Target, a GRAM domain-containing protein from Bacillaceae: MGLKEQAMKEFQERISSTENIQGMTSAYYEMQNGMSGLVGTPNANPTPVKGILAYTEQQLLFYGEIFGKLPISLQIPFHQINKIKETKHVFALFKTFPAIVVFHQEQEIFTTRGNEEEFIRLQAFFEKIQLISTH

Starting design, a 90-residue minibinder: MSEEGLSDEERKGRQLKILLKLAKKEKDKIVEEFKAEGISVSPDKVKDVLEAAVEKAMDTDWTLDEKLEWVLSKARNILKQFHKQARQRQ

A model of the two together, with the target as the first chain:
Amino acid sequence: MGLKEQAMKEFQERISSTENIQGMTSAYYEMQNGMSGLVGTPNANPTPVKGILAYTEQQLLFYGEIFGKLPISLQIPFHQINKIKETKHVFALFKTFPAIVVFHQEQEIFTTRGNEEEFIRLQAFFEKIQLISTH
Amino acid sequence: MSEEGLSDEERKGRQLKILLKLAKKEKDKIVEEFKAEGISVSPDKVKDVLEAAVEKAMDTDWTLDEKLEWVLSKARNILKQFHKQARQRQ
Repeated sequence: MGLKEQAMKEFQERISSTENIQGMTSAYYEMQNGMSGLVGTPNANPTPVKGILAYTEQQLLFYGEIFGKLPISLQIPFHQINKIKETKHVFALFKTFPAIVVFHQEQEIFTTRGNEEEFIRLQAFFEKIQLISTH
Repeated sequence: MSEEGLSDEERKGRQLKILLKLAKKEKDKIVEEFKAEGISVSPDKVKDVLEAAVEKAMDTDWTLDEKLEWVLSKARNILKQFHKQARQRQ
């Protein structure tokens, strides 16, 4: 079963019967380390999780697989989102990627790991969410 | 010396076995650390996460000690993320 198919299965289990997935895009969820590391050490970088973002009338969803093996998902109702912000995400020594940060009870960071075409799609995805969640 | 005569594949295979063994020794400690924080984690889940992290660490050129440090740190972070997900579903 492919990543998108597995993601759809997970999303369908989490949304209500009257809820519809309105958009989807690929992204990396940048899972943050709990500890500060020295530059150039094994713990300096976040753990990228390749996955699928989706949104419905009411919420933002993510499904991905850590190391391509360990399932992880996020479910963020729009009413819990404080803001959505574009910024630069620090990856390694002097290396950054454009990122979209969703602020709710925590900060969730999404990137396309430097792929500009995919990032344009990610921007468009969140622009639609901005329109829905502010109204 | 015997490592000097090994192919890169053989050397990586021996290192993988050693790293898995070292990470496995940390399983019970990790379970107890989470228990002390009020978080119940399955030892089987901890084992699965450690094994996945070990496999990923083998993609690097880090020393054995650096790989182990990374593995244990990532495993703890992943387990914390799993706990966060479980709480959100309740």

The site centres on a hydrophobic patch of target strand and loop residues: Tyr29, Met31, Ile66, Phe67, Leu70 and Ile72. The target's Asn33, Asn45 and Thr47 add polar groups, and its Arg14, Lys69 and Glu106 add charge. The binder meets this surface with helices 2 and 3. All structures and binding outcomes here are computational predictions, not measurements.

## Variant 1: E69N+N77D

In binder helix 3, Glu69 grazes target Asn43, while Asn77 rests against target Asn33 and hydrogen-bonds to it. The pair gives a predicted gain and becomes the parent sequence. Asn69 has no lasting contact, whereas Asp77 stays against target Asn33 and bonds to the backbone of target Gly34. Binder Phe82 also reaches target Ile72. The new backbone bond may help, though neither change is tested alone.

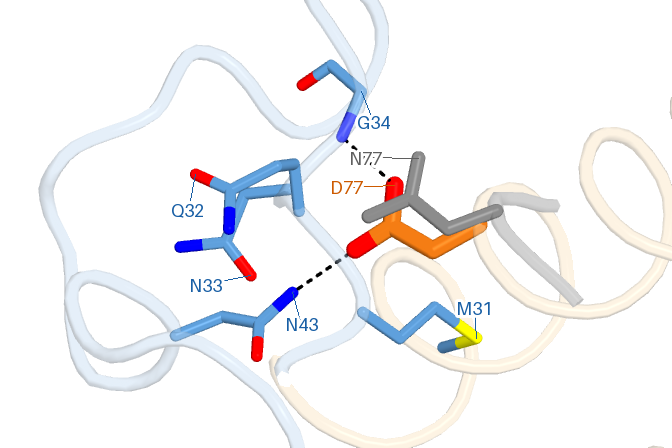
N77D near target Asn33 and Gly34, with the old side chain gray, the new one orange and target residues blue. Throughout, dashed lines are the polar contacts of just the one model drawn; the text follows the consensus of the predictions, so the two can differ.

## Variant 2: A53L+S73Q

Binder Ala53 lies at the edge of target Phe67, and binder Ser73 hydrogen-bonds to target Asn43. This variant underperforms heavily in silico. Leu53 meets target Phe67 and Gln73 touches target Asn43 without the bond, while binder Ile78 loses target Phe67. Added bulk may disturb the existing fit.

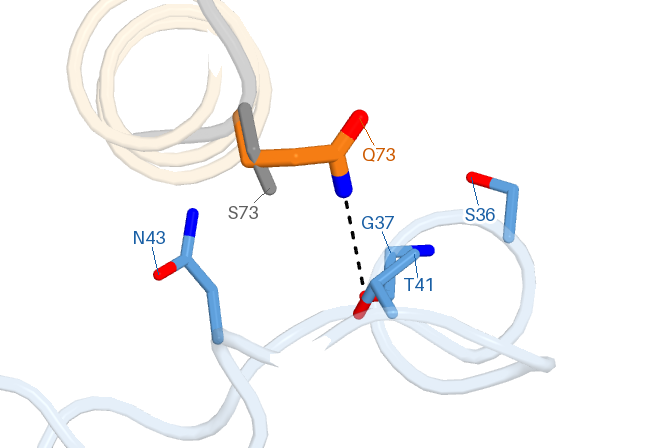
S73Q beside target Thr41 and Asn43.

## Variant 3: K56L+K80M

Binder Lys56, in helix 2, lies against target Phe67, and Lys80, in helix 3, brushes target Met35. Replacing both is expected to reduce affinity sharply. The binder cannot be placed reliably, so contacts do not reveal which lysine matters.

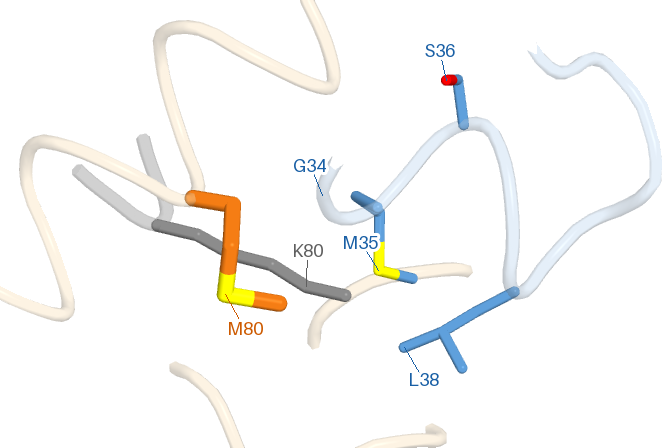
K80M near target Met35 and Ser36.

## Variant 4: Q85T+Q88R

Late in helix 3, Gln85 contacts target Ile72 and bonds to the backbone of target Ser73, while Gln88 only skims the target around His104 and Glu108. Predicted binding is about the same, and the parent sequence stays. Arg88 forms a salt bridge with target Glu108, but the shorter Thr85 scarcely reaches the strand. The effects may cancel.

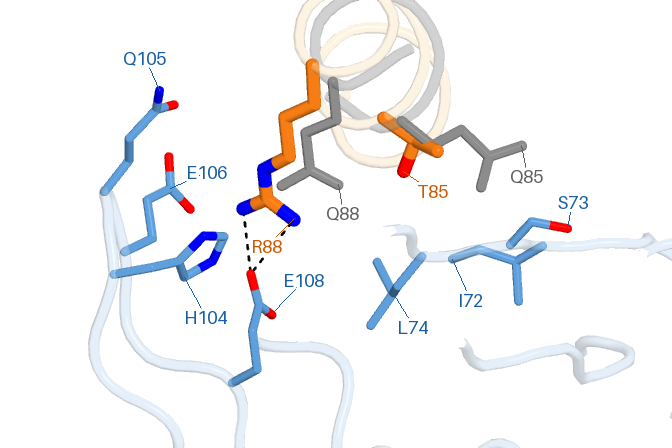
Q85T+Q88R with target Ile72, Ser73, His104 and Glu108.

## Variant 5: E55D

Glu55 in helix 2 forms a salt bridge with target Lys69. Shortening it makes little difference in silico and is not adopted. Asp55 keeps the bridge, suggesting that either acid has enough reach.

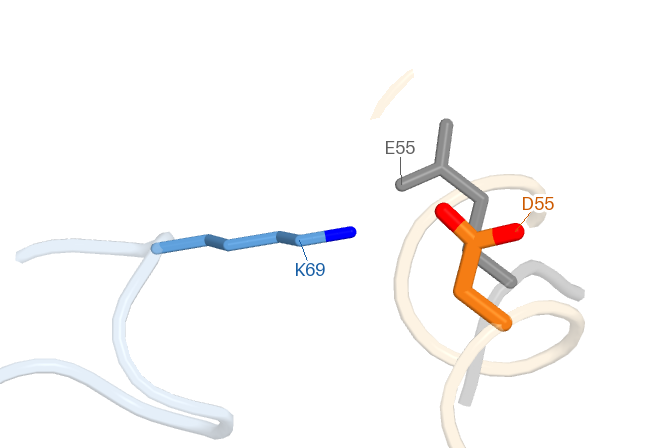
E55D opposite target Lys69.

## Variant 6: A53M+R89D

Binder Ala53 has marginal contact with target Phe67, while binder Arg89 bonds to target Ser73 and sits near the like-charged target Arg14. The result is a large predicted loss, with no dependable model of the complex. An acid might seem suited to target Arg14, but its effect cannot be separated from that of enlarging binder position 53.

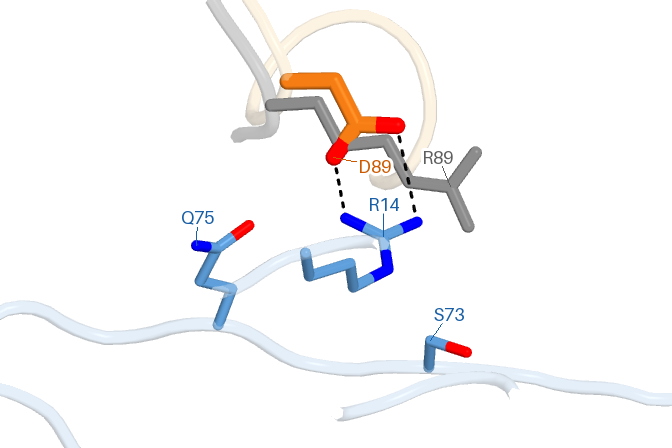
R89D near target Arg14, Ser73 and Gln75.

## Variant 7: E66L+R76V

Neither Glu66 nor Arg76, both in binder helix 3, holds a contact with the target. The variant matches the parent sequence in silico and is set aside. Both replacements also stay off the interface, which probably explains the tolerance.

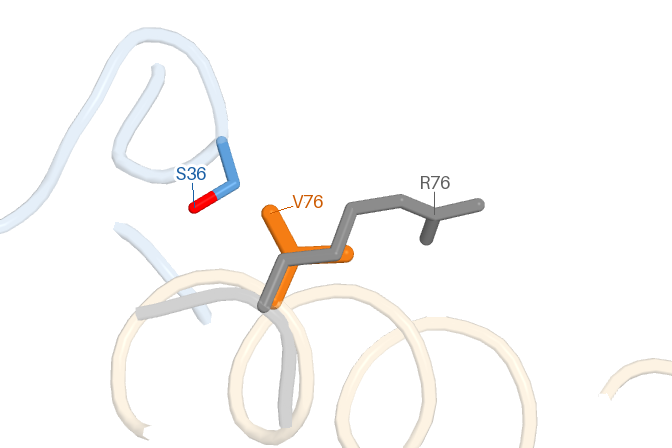
R76V with target Ser36.

## Variant 8: D77T+F82I

Binder Asp77 engages target Asn33 and Gly34, and binder Phe82 leans on target Ile72. Together the changes are predicted to diminish binding. Thr77 keeps the backbone bond and adds target Met31, but Ile82 falls out of contact, and binder Ile78 loses target Met31. Lost aromatic reach is a plausible cause, as is removal of the charge.

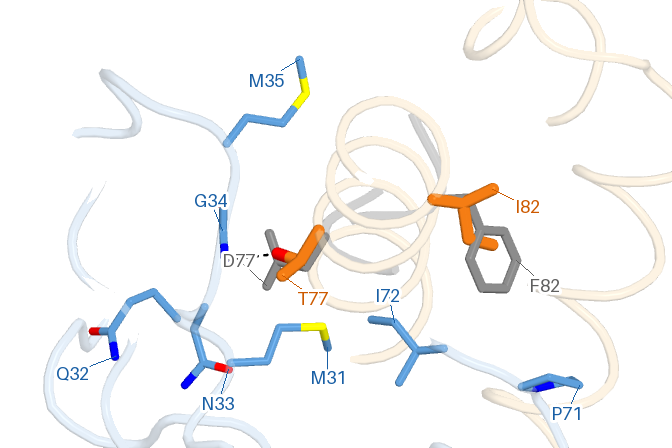
D77T+F82I with target Met31, Asn33, Gly34 and Ile72.

## Variant 9: V49W+K74S

Val49 in helix 2 lightly touches target Leu70, and Lys74 in helix 3 hydrogen-bonds to target Asn33 and Thr47. A large predicted loss follows, and the binder's placement becomes uncertain. Serine is probably too short for the lysine's bonds, and tryptophan may crowd its surroundings.

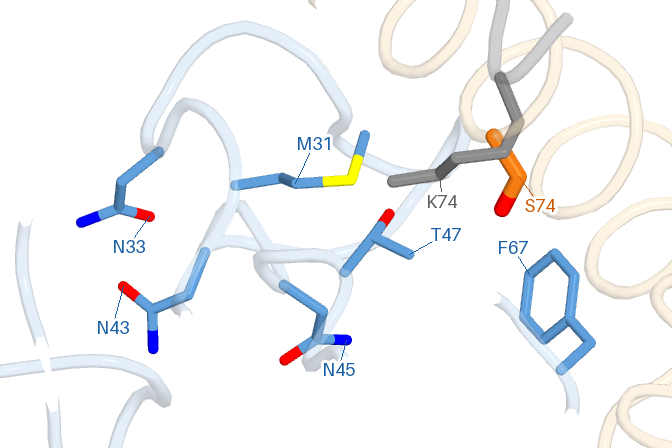
K74S among target Asn33, Asn45 and Thr47.

## Variant 10: R76K+I78R

Binder Arg76 has no stable partner on the target, whereas binder Ile78 nestles among target Met31, Ile66, Phe67 and Leu70. The variant is expected to reduce affinity greatly, and no reliable complex emerges. A charge in the hydrophobic centre is the likelier cause, since position 76 earlier tolerates valine.

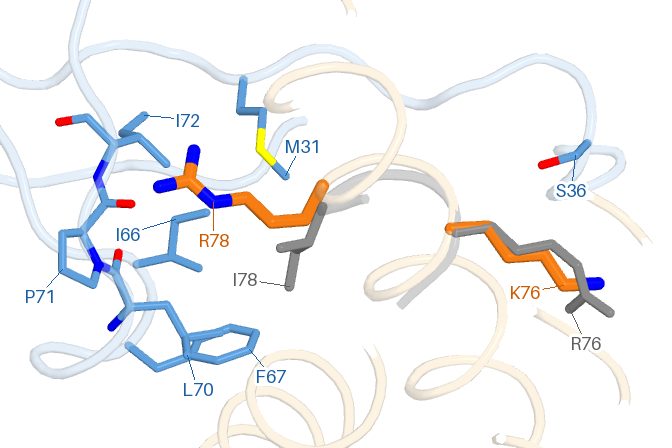
R76K+I78R laid onto the parent sequence's pose, near target Met31, Ile66, Phe67 and Leu70.

## Variant 11: K45Q

Lys45 in binder helix 2 lies off the interface. Predicted binding holds level, and the change is not kept. Gln45 likewise finds no partner on the target.

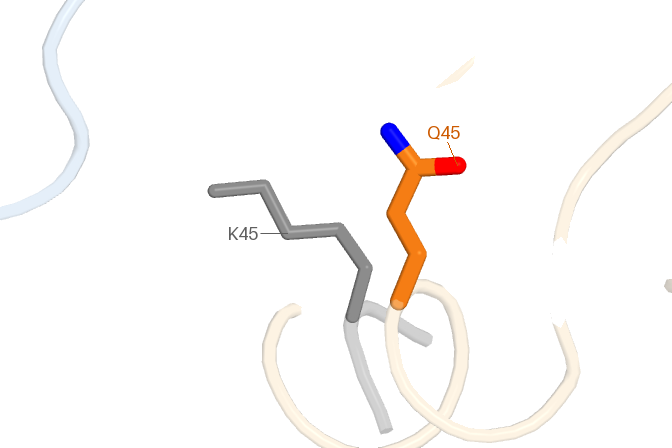
K45Q, with no target residue near enough to draw.

## Variant 12: W70Y+D77N

Trp70 in helix 3 bonds to target Asn43 and rests on target Phe67, while Asp77 bonds to the backbone of target Gly34. The pair falls far short of the parent sequence in silico and yields no trustworthy pose. Shrinking the ring, restoring the original asparagine, or both could be responsible.

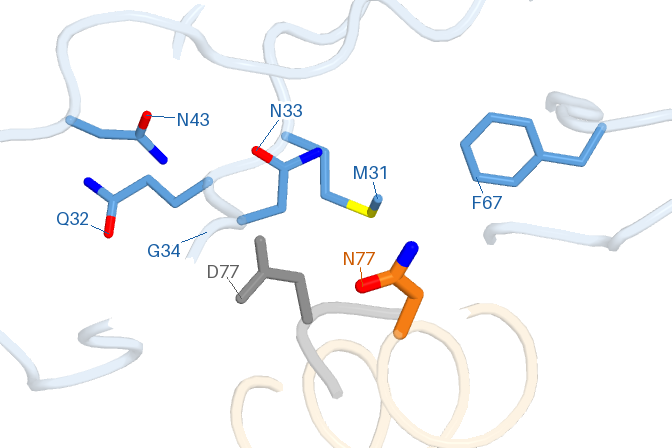
D77N near target Asn33 and Gly34.

## Variant 13: R89K

Binder Arg89 bonds to target Ser73, close to target Arg14. Lysine brings neither a predicted gain nor a loss, so arginine stays. Lys89 retains the like-charge pairing and drops the hydrogen bond, which suggests that this bond contributes little.

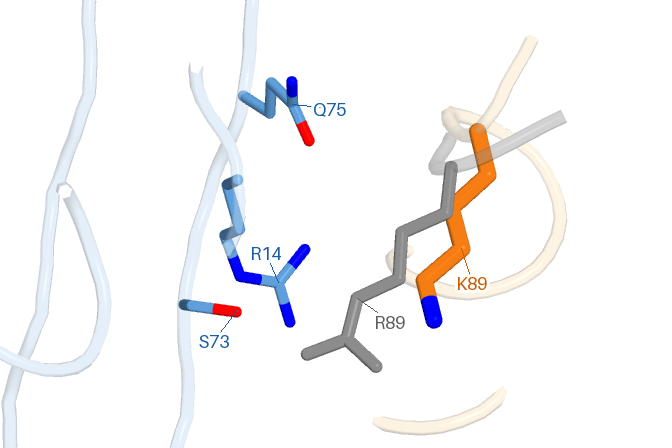
R89K beside target Arg14 and Ser73.

## Variant 14: W70Y

Binder Trp70, the partner of target Asn43 and Phe67, now changes alone. Tyrosine is predicted to diminish binding. It touches target Pro42 and gives up both earlier contacts, so the larger indole seems to fit better. The loss is milder than in variant 12, implying that binder Asp77 also contributes.

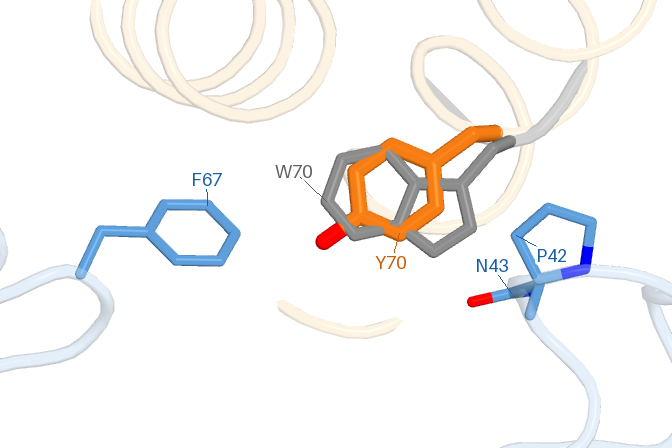
W70Y with target Pro42, Asn43 and Phe67.

## Variant 15: L79I+Q81F

In helix 3, Leu79 makes no persistent target contact, while Gln81 lies across target Tyr29, Met31 and Ile72 and hydrogen-bonds to the tyrosine. This variant outperforms the parent sequence in silico and replaces it. Phe81 covers the same residues without the bond, and Ile79 remains off the interface. An aromatic ring plausibly suits this nonpolar surface better than an amide, although its effect is not isolated.

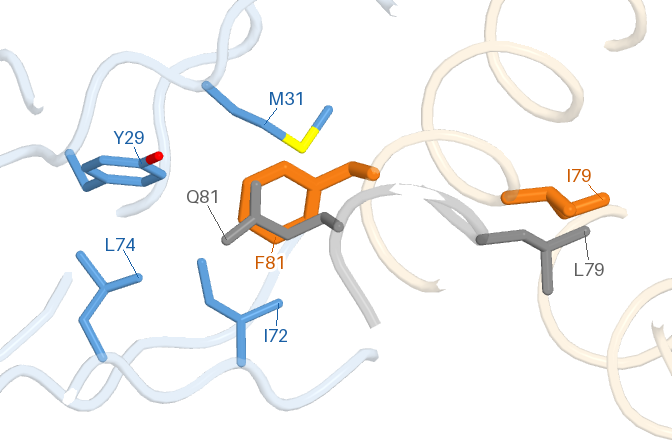
L79I+Q81F with target Tyr29, Met31 and Ile72.

## Variant 16: K24Y+E33D

Lys24 and Glu33 sit in binder helix 1, clear of the site. Expected affinity is essentially unchanged, and neither change is retained. The new side chains do not engage the target either.

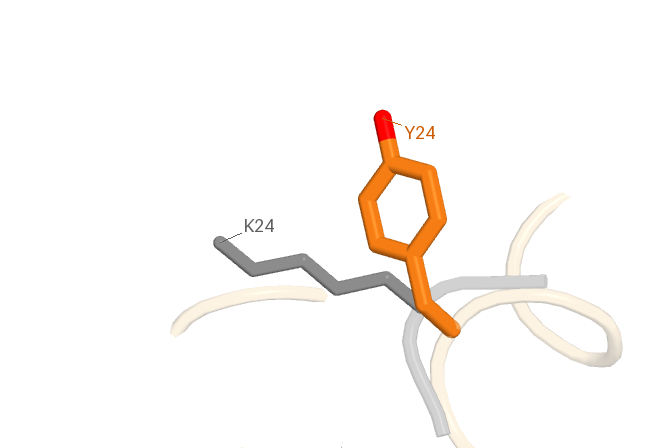
K24Y, with no target residue within drawing range.

## Variant 17: K74M+F81I

Binder Lys74 now bonds to target Thr47 and the backbone of target Asn45, and binder Phe81 covers target Tyr29, Met31 and Ile72. The predicted loss is large. The binder shifts, with Met74 settling against target Met31 and Phe67 and Ile81 missing target Tyr29. Lost polar anchoring and reduced coverage may both contribute.

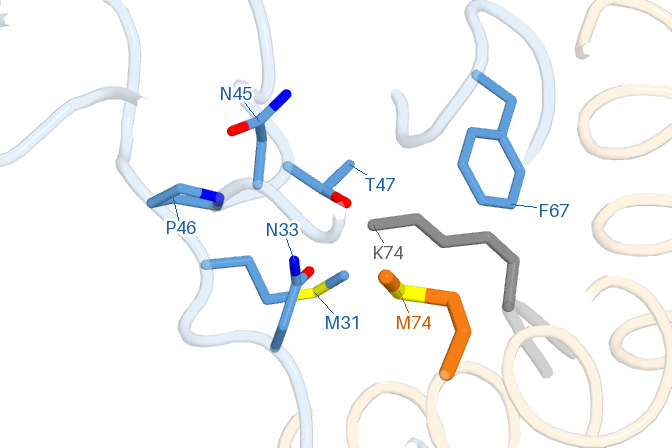
K74M among target Met31, Asn45, Thr47 and Phe67.

## Variant 18: K74F

Here only binder Lys74 changes, the hydrogen-bond donor to target Asn45 and Thr47. Phenylalanine is expected to reduce affinity severely. It touches target Phe67 but makes neither bond, and binder Ile78 loses target Phe67 and Leu70. With serine and methionine also appearing in losing variants, the lysine's long reach and terminal amine appear important.

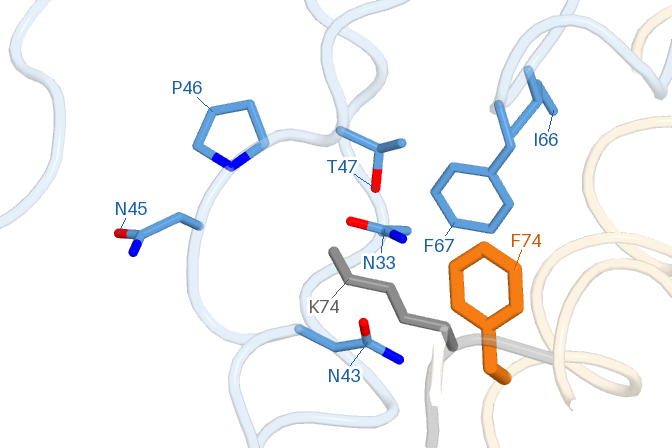
K74F near target Asn45, Thr47 and Phe67.

## Variant 19: Q85L

In the parent sequence, Gln85 bonds to the backbone of target Ser73 but no longer lies against target Ile72. Leucine is predicted to boost binding and is carried forward. Leu85 trades the bond for contact with target Ile72, probably extending the hydrophobic face beside binder Phe81. The shorter threonine of variant 4 hardly reaches this surface.

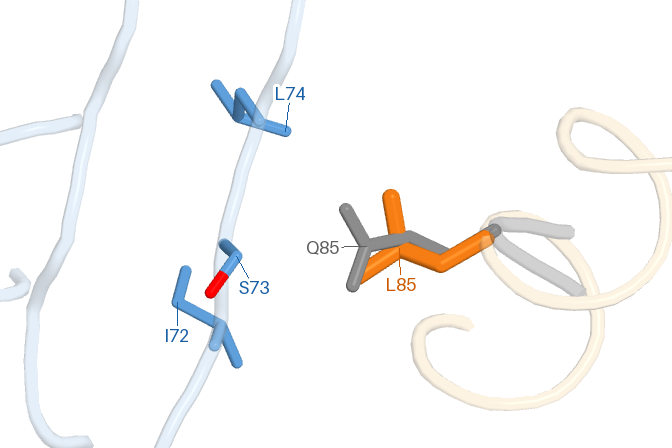
Q85L beside target Ile72, Ser73 and Leu74.

## Final design

The best design combines E69N+N77D, L79I+Q81F and Q85L: MSEEGLSDEERKGRQLKILLKLAKKEKDKIVEEFKAEGISVSPDKVKDVLEAAVEKAMDTDWTLDEKLNWVLSKARDIIKFFHKLARQRQ

It far outperforms the starting design in silico, and its interface is modelled with confidence.

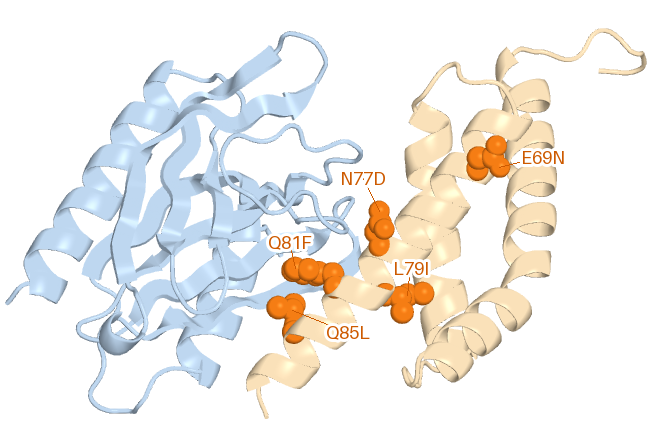
The final complex, with the target pale blue, the binder pale orange and side chains that differ from the start as orange spheres.

The predictions favor a hydrophobic face on binder helix 3. Ile78 occupies the centre, Phe81 covers target Tyr29, Met31 and Ile72, and Phe82 and Leu85 also gather around target Ile72. Trp70 is preferred to tyrosine beside target Phe67. From helix 2, Val49 and Ala52 meet target Leu70, and Lys56 lies against target Phe67.

Around this core, the predictions favor specific polar groups: binder Lys74 for target Asn45 and Thr47, probably Asp77 beside target Asn33, and either acid at position 55 for target Lys69. They disfavor a hydrophobic replacement for Lys74 and, on the evidence of paired changes only, charge at binder position 78, bulk at 53, a smaller side chain at 82 and removal of both Lys56 and Lys80. Changes confined to positions off the interface offer no predicted benefit.